# Nanobody design against a pyridoxamine 5'-phosphate oxidase-related protein

The target is a pyridoxamine 5'-phosphate oxidase-related FMN-binding protein from Actinomycetota.

Target sequence: MRDEVRAVLEEPLAQELMAAAIPARLAYTALDGTPRVVPMGYAWTGSALVMATVAKAPKVRALRANPTVALTVDTNEQPPHMLLVRGTTEIEIVDGVPEVFLDGARKLVRPEAWDGFEEGVRALYDRMAVLTVTPTWARLYDFTSRVPDVIAKQAAARGL

Starting nanobody, numbered sequentially like the target: EVQLVESGGGLVKPGGSLRLSCAASGFKISGVAMAWFRQAPGKEREFVSAIDVNDITYYADSVKGRFTISRDNAKNSLYLQMNSLRAEDTAVYYCAADLGFLFESLGDEDYYYWGQGTLVTVSS

Modelled complex:
């Protein structure tokens, strides 16, 4: 990972967004060449965003053909905060349910539902694909303390 | 072996009701996402309803207020209560299961396990 990308991802706000109960919105290219965007649970390792899905999911074949991805993690509140990431994906097929899948899910599944969820997933899935996204580009937007240039220019034009 | 078996389809008059069942075997439906899809003759399969791992329910606009998805973990079964049926509800209805997150797409390409379907015909 490049130093400038690491610096963005290590900012306190980026770390807060990745720790929040917010899925990544993962964009990838389908086998037919058209885009897909799906929400994914994930875990940040300090160097990669790691996700998991069932081994035979269509996105696994698509990512083998084109490992290039983009993703967002953003708030749905005002003022908005957004982390944008581009990267490349490595795929590993593993037996059973990897801990990285459960780590990503823990942020999104209510505590009272957790035991049922873990039991169900382990019974249903005997193999999973671990998707490791290495960031190659990142941008962080914090609209509480950083006004985009277009907004600043518009306010100046109006004498504000 | 993972299996999903739908039942409860049949012929019903407009305005009538049916309850579809989906019996799951080889896994427990608790804690996973379950969905109903339908396919009318000559059309692509379309989303009807889903229930996620947190028991939050989702409905296509065309069925909101008329259809109710539910599950019974003790019977390991998913249900679709269909009320106020219309001719356009005529289709083969499929039960589906996937990962425990509704944050995947609601399109049929993201569901891994499928039943064989049950036919619902709404006709005078």
């Amino acid at each position: 990972m490049r130093d400038e990308v690491r610096a963005v991802l290590e900012e306190p706000l980026a770390q807060e967004l990745m720790a929040a109960a917010i899925p990544a919105r993962l964009a990838y290219t389908a086998l037919d060449g058209t885009p897909r965007v799906v929400p994914m649970g994930y875990a940040w390792t300090g160097s990669a965003l790691v996700m998991a899905t069932v081994a035979k999911a269509p996105k696994v074949r698509a990512l083998r053909a084109n490992p290039t991805v983009a993703l967002t993690v953003d708030t749905n509140e005002q003022p908005p905060h957004m982390l944008l990431v581009r990267g490349t994906t490595e795929i590993e097929i593993v037996d059973g349910v990897p801990e990285v899948f459960l780590d990503g899910a823990r942020k999104l599944v209510r505590p009272e539902a957790w035991d049922g969820f873990e039991e169900g997933v382990r019974a249903l899935y005997d193999r999973m694909a671990v998707l490791t996204v290495t960031p190659t580009w990142a941008r962080l937007y914090d609209f509480t303390s950083r006004v985009p240039d277009v907004i600043a220019k518009q306010a100046a034009a109006r004498g504000l | 072996e993972v299996q999903l078996v739908e039942s409860g389809g049949g012929l019903v008059k407009p305005g009538g009701s049916l309850r579809l069942s989906c019996a799951a075997s080889g896994f427990k439906i608790s804690g996973v996402a379950m969905a109903w899809f339908r396919q009318a003759p000559g059309k692509e399969r379309e989303f009807v309803s889903a229930i996620d791992v947190n028991d939050i329910t989702y409905y296509a606009d065309s069925v909101k207020g008329r259809f109710t998805i539910s599950r019974d973990n003790a019977k390991n079964s998913l249900y679709l209560q269909m009320n106020s049926l219309r001719a356009e509800d005529t289709a083969v209805y499929y039960c589906a299961a996937d990962l425990g997150f509704l944050f995947e797409s609601l399109g049929d390409e993201d569901y891994y396990y499928w039943g064989q379907g049950t036919l619902v015909t709404v006709s005078s």

Every structure and outcome here reflects a computed prediction of the interface, not a laboratory measurement.

Design 1. Tryptophan in place of Phe103 and proline in place of Glu104, both in the binder's CDR3, leave the ranking about the same. Neither this design nor the starting one is placed reliably on the target, so there are no contacts to compare. The starting sequence remains the working design.

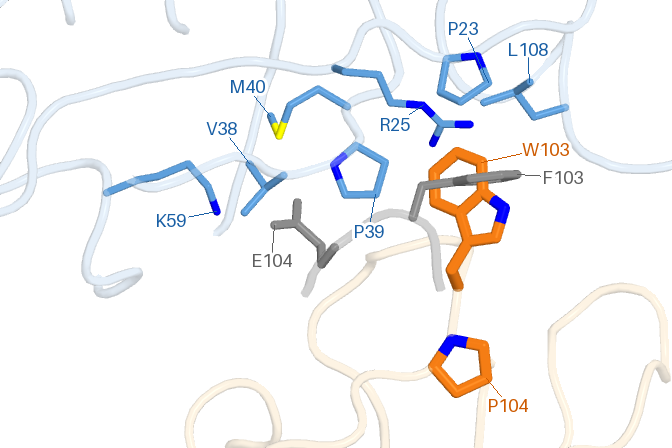
Trp103 and Pro104 near target Val38, Pro39 and Met40, with old side chains gray, new ones orange and target residues blue. Dashes in these pictures mark polar contacts in a single prediction; a bond that most other predictions lack is treated as absent in the text.

Design 2. With valine in place of Ala33 in CDR1 and aspartate in place of Ile56 in CDR2, predicted affinity is higher. A credible pose appears, in which Asp56 forms a salt bridge with target Arg110 and Val33 makes no consistent contact. Charge pairing is a plausible reason, though neither mutation is tested alone. Both enter the working design.

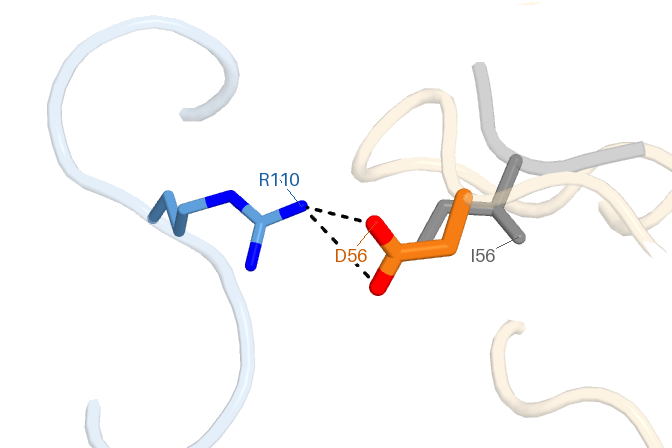
Aspartate in place of Ile56, with target Arg110.

Design 3. Phenylalanine in place of Asn54 in CDR2, with valine in place of Glu104, is computed to be strongly unfavorable. In the working design, Asn54 hydrogen-bonds to the backbone of target Leu108 and Arg110, while Glu104 lies against target Val38 and Pro39. The mutant has no reliable pose, perhaps because a phenyl ring cannot supply those hydrogen bonds.

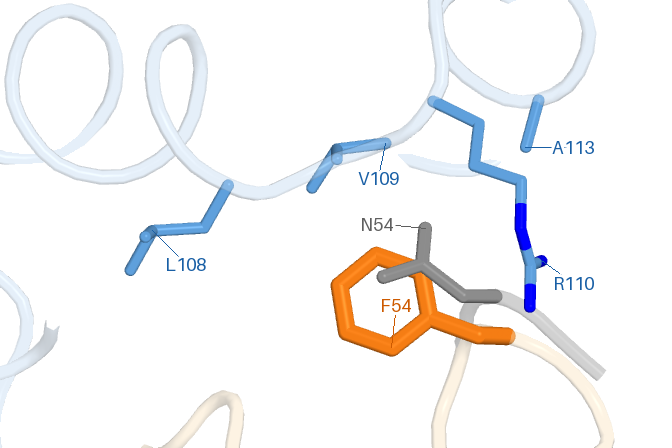
Phenylalanine in place of Asn54, with target Leu108, Val109 and Arg110.

Design 4. Tyrosine in place of Phe101 and glutamate in place of Gly107, both in CDR3, are computed to be neutral and are not kept. Either ring fills the same hydrophobic patch of target Phe101, Ala105, Leu108, Val109 and Phe117. Position 107 finds no lasting partner, and a new salt bridge from binder Lys28 to target Glu119 brings no net gain.

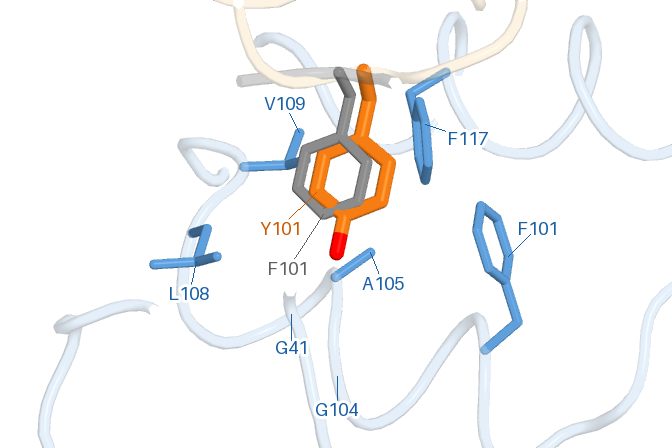
Tyrosine in place of binder Phe101, with target Phe101, Ala105, Leu108 and Phe117.

Design 5. With glutamine in place of Lys28 in CDR1 and tyrosine in place of Asn54, the binder ranks far worse. Lys28 ordinarily rests on target Gly120, but this design cannot be positioned with confidence. A bulky ring again seems a poor substitute for the Asn54 amide, although Gln28 may contribute.

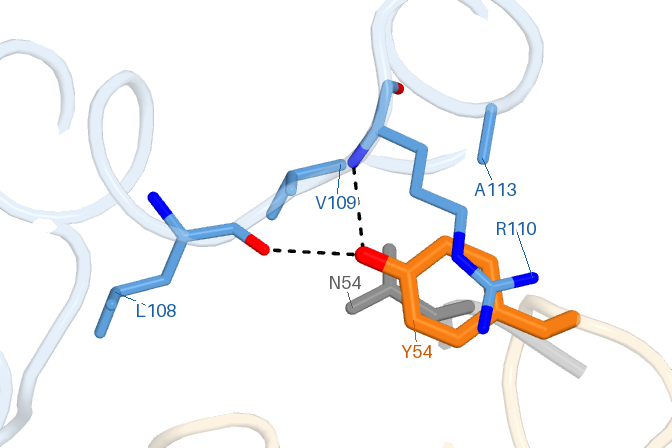
Tyrosine in place of Asn54, with target Leu108, Val109 and Arg110.

Design 6. Phenylalanine in place of Asn54, tyrosine in place of Asp56 and isoleucine in place of Leu102 in CDR3 give much lower predicted affinity. No dependable pose remains. The mutations remove both polar side chains that engage target Arg110 and reshape the one against target Pro39, so the loss may have several causes.

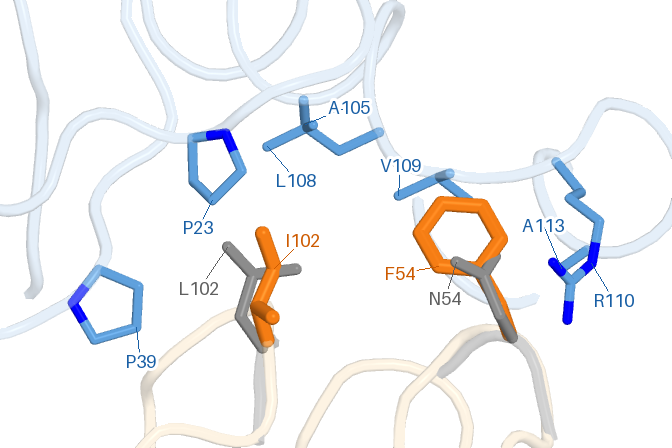
Phe54 and Ile102 laid onto the working design's pose, with target Pro39, Leu108 and Arg110.

Design 7. Glycine in place of Leu99 and arginine in place of Tyr112, both in CDR3, rank about level with the working design and are dropped. Position 99 loses its contact with target Val54 and its backbone hydrogen bond to target Tyr125. Position 112 leaves target Ala57 and only grazes Val54 and Tyr125, while binder Lys28 reaches target Glu119. The contacts do not clearly explain why the losses cost so little.

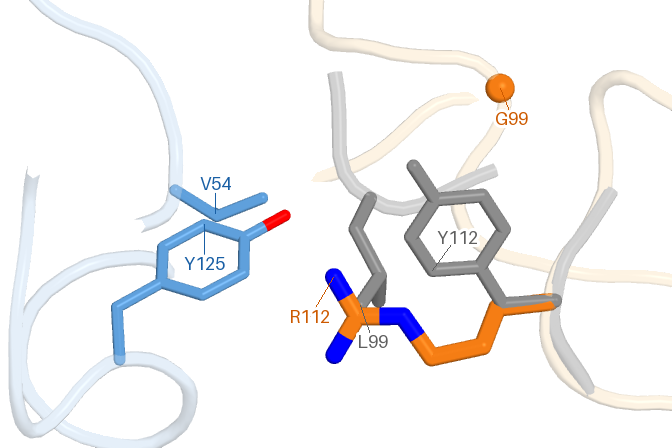
Gly99 and Arg112 with target Val54 and Tyr125, the old binder laid onto the new pose.

Design 8. Isoleucine in place of Leu99 and leucine in place of binder Phe101 leave predicted affinity essentially unchanged. Ile99 touches target Val54 and Tyr125 without the hydrogen bond, and the smaller Leu101 reaches only Ala105 and Phe117 of the target's patch. A salt bridge from binder Lys28 to target Glu119 may compensate. Neither mutation is retained.

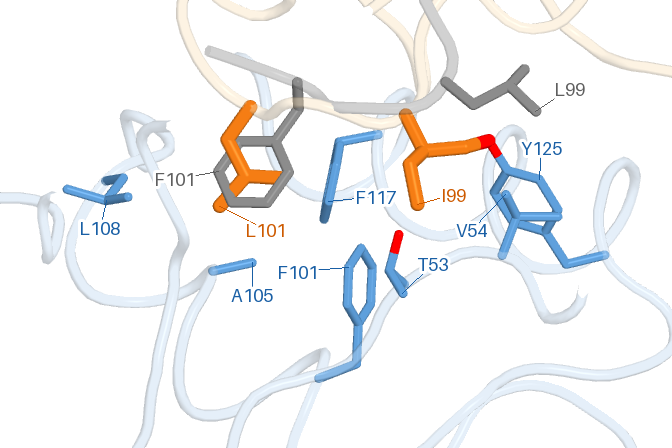
Ile99 and Leu101, with target Val54, Ala105, Phe117 and Tyr125.

Design 9. The binder with glutamine in place of Asn54 and leucine in place of Phe101 underperforms in silico. Its placement becomes uncertain. Leu101 is tolerated in design 8, so suspicion falls on Gln54, whose extra methylene may push the amide out of register with the target backbone.

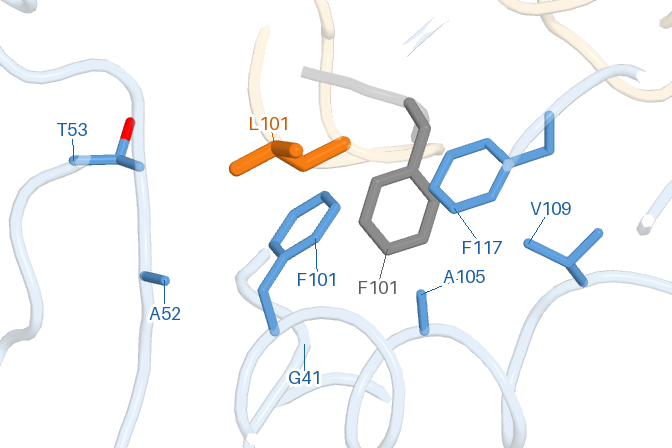
Leucine in place of binder Phe101, with target Phe101, Ala105, Val109 and Phe117.

Design 10. For leucine in place of Lys28 and tyrosine in place of binder Phe101, the predicted effect is positive. Leu28 lies against target Glu119 as well as Gly120, and Tyr101 keeps the hydrophobic patch apart from target Leu108. Given the neutral result of design 4, broader packing by leucine on this helix may be what helps, but it is not isolated. Both mutations join the working design.

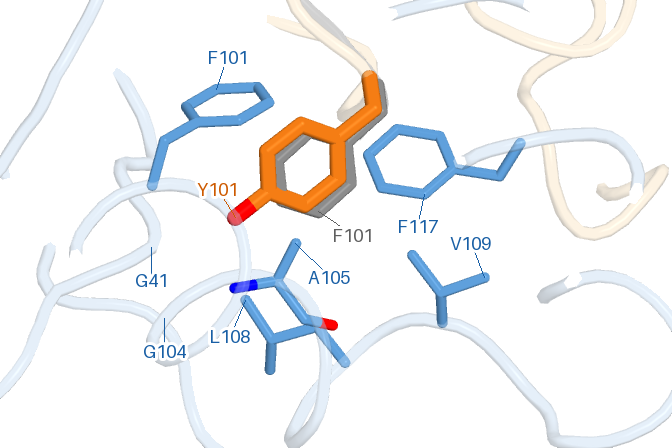
Tyrosine in place of binder Phe101, with target Phe101, Ala105, Val109 and Phe117.

Design 11. With serine in place of Asp98 and aspartate in place of Leu99, the binder ranks better. Ser98 brushes target Tyr125, whereas Asp98 has no stable partner. Asp99 preserves both the contact with target Val54 and the backbone hydrogen bond to Tyr125. The negative charge moves one step along CDR3, but the contacts change too little to explain the gain. Both mutations are carried forward.

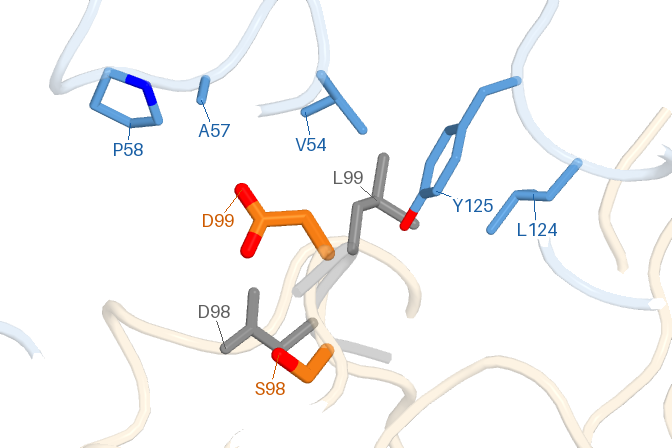
Ser98 and Asp99, with target Val54 and Tyr125.

Design 12. Isoleucine in place of Gly31 in CDR1 and glutamine in place of Asn54 have a strongly negative predicted effect. No convincing pose is found. Gly31 skims target Gly116, Phe117, Gly120 and Val121, so a branched side chain may crowd that helix, adding to any disturbance of the hydrogen bonds at binder position 54.

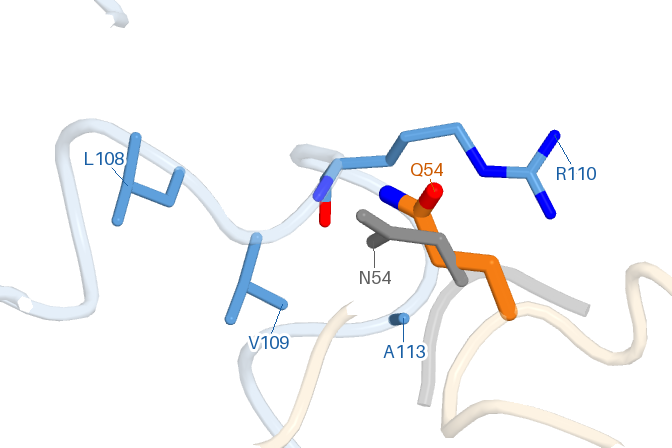
Glutamine in place of Asn54, with target Leu108, Val109 and Arg110.

Design 13. Glutamine in place of Asp99 and glutamate in place of Tyr112 make no appreciable difference to the ranking and are set aside. Gln99 still meets target Val54 and bonds to target Tyr125 through its backbone, which needs no particular side chain. Glu112 lightly touches target Lys56, replacing a tyrosine that by now has no persistent contact.

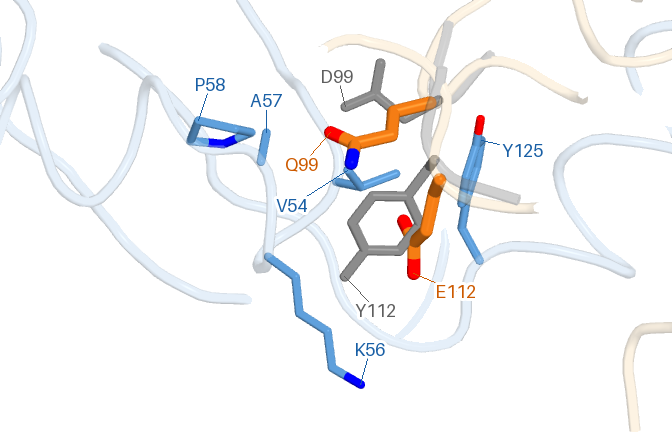
Gln99 and Glu112, with target Val54, Lys56 and Tyr125.

Design 14. With leucine in place of Phe103 and tryptophan in place of Tyr112, predicted affinity is about the same. Position 103 stays at the fringe of target Pro39. The large Trp112 ring settles on target Val54 and Lys56, and binder Glu104 gains a salt bridge with target Lys59. These added contacts bring no evident benefit, and the working design stands.

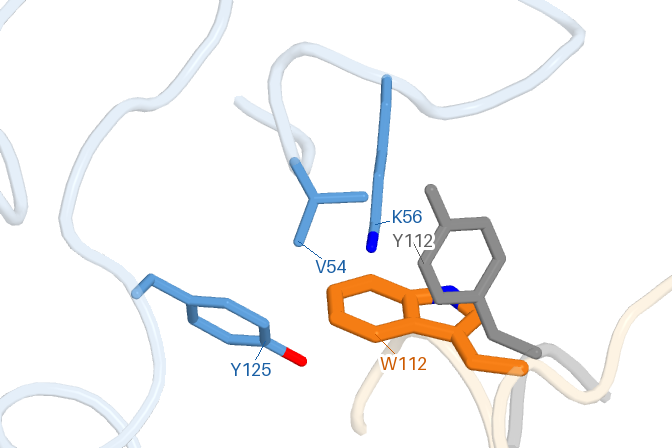
Tryptophan in place of Tyr112, with target Val54, Lys56 and Tyr125.

Design 15. Valine in place of Asn54, asparagine in place of Leu102 and glutamate in place of Tyr112 are computed to be highly unfavorable. The pose is no longer well defined. Valine's side chain cannot hydrogen-bond, and polar Asn102 probably suits target Pro39, Met40 and Leu108 less well than the leucine nestled among them. Either could account for the loss.

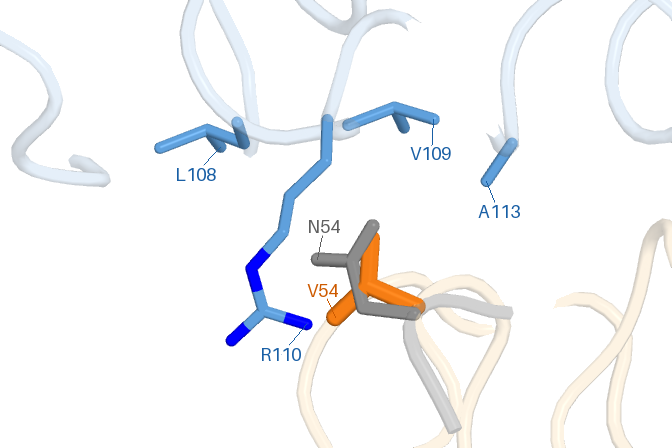
Valine in place of Asn54, laid onto the working design's pose, with target Leu108 and Arg110.

Design 16. With tryptophan in place of Phe103, glutamate in place of Leu106 and arginine in place of Tyr112, the binder outperforms the working design in silico. Trp103 still only grazes target Pro39, position 106 remains without a regular partner, and Arg112 brushes target Val54, Lys56 and Ala57. Binder Phe27 loses its contact with target Leu124. These contacts leave the gain unexplained. All three CDR3 mutations are kept.

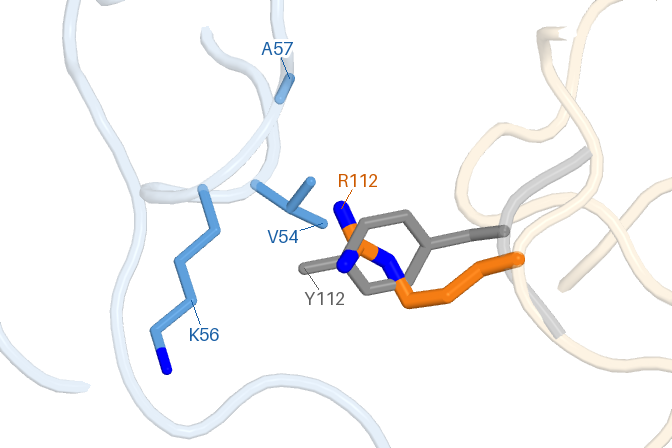
Arginine in place of Tyr112, with target Val54, Lys56 and Ala57.

Design 17. Leucine in place of Met34 in CDR1 and proline in place of Glu104 rank far worse. Neither residue at position 34 engages the target, and Pro104 gives up target Val38 and Pro39. Binder Tyr101 loses target Phe101 and Ala105, Leu102 picks up target Ala105 and Phe117, and the bond to target Tyr125 passes from Asp99 to Gly100. Proline's constrained backbone may be rearranging CDR3.

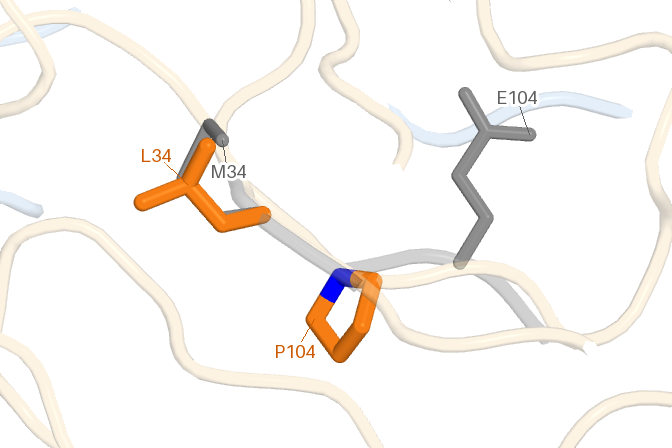
Leu34 and Pro104, the old binder laid onto the new pose, with no target residue close enough to draw.

The best overall is design 16, which ranks far better than the start and has a moderately confident predicted interface. It carries the mutations to Leu28, Val33, Asp56, Ser98, Asp99, Tyr101, Trp103, Glu106 and Arg112.

Final sequence: EVQLVESGGGLVKPGGSLRLSCAASGFLISGVVMAWFRQAPGKEREFVSAIDVNDDTYYADSVKGRFTISRDNAKNSLYLQMNSLRAEDTAVYYCAASDGYLWESEGDEDYRYWGQGTLVTVSS

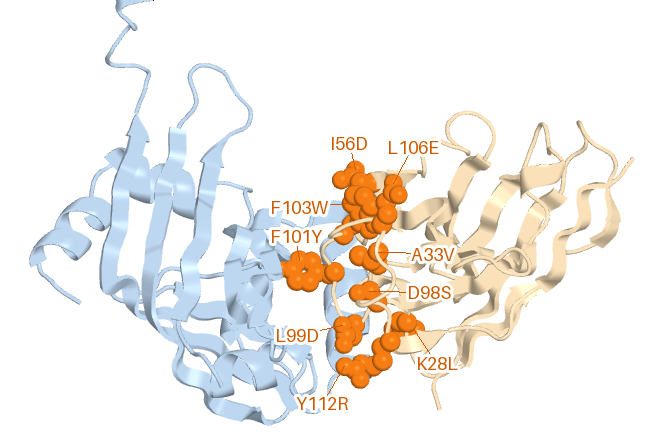
The final complex, with the target pale blue, the binder pale orange and side chains that differ from the start as orange spheres.

The predictions favor a polar anchor in CDR2, with Asn54 bonding to the backbone of target Leu108 and Arg110 and Asp56 pairing with the Arg110 charge. Beside it they favor hydrophobic coverage: binder Val53 on target Val109 and Phe117, Tyr101 across the patch around target Ala105, and Leu102 on target Pro39, Met40 and Leu108. Phenylalanine also serves at binder position 101, and leucine can be tolerated there.

Around this core, binder Leu28 covers target Glu119 and Gly120, Ser30 bonds to the backbone of target Gly116, and Glu104 rests on target Val38 and Pro39. Binder positions 99, 103 and 112 accept varied side chains. The clearest thing to avoid is replacing Asn54, since every design that does so ranks worse, though always alongside other mutations. On thinner evidence, the predictions also disfavor bulk at binder position 31, a polar residue at 102 and proline or valine at 104.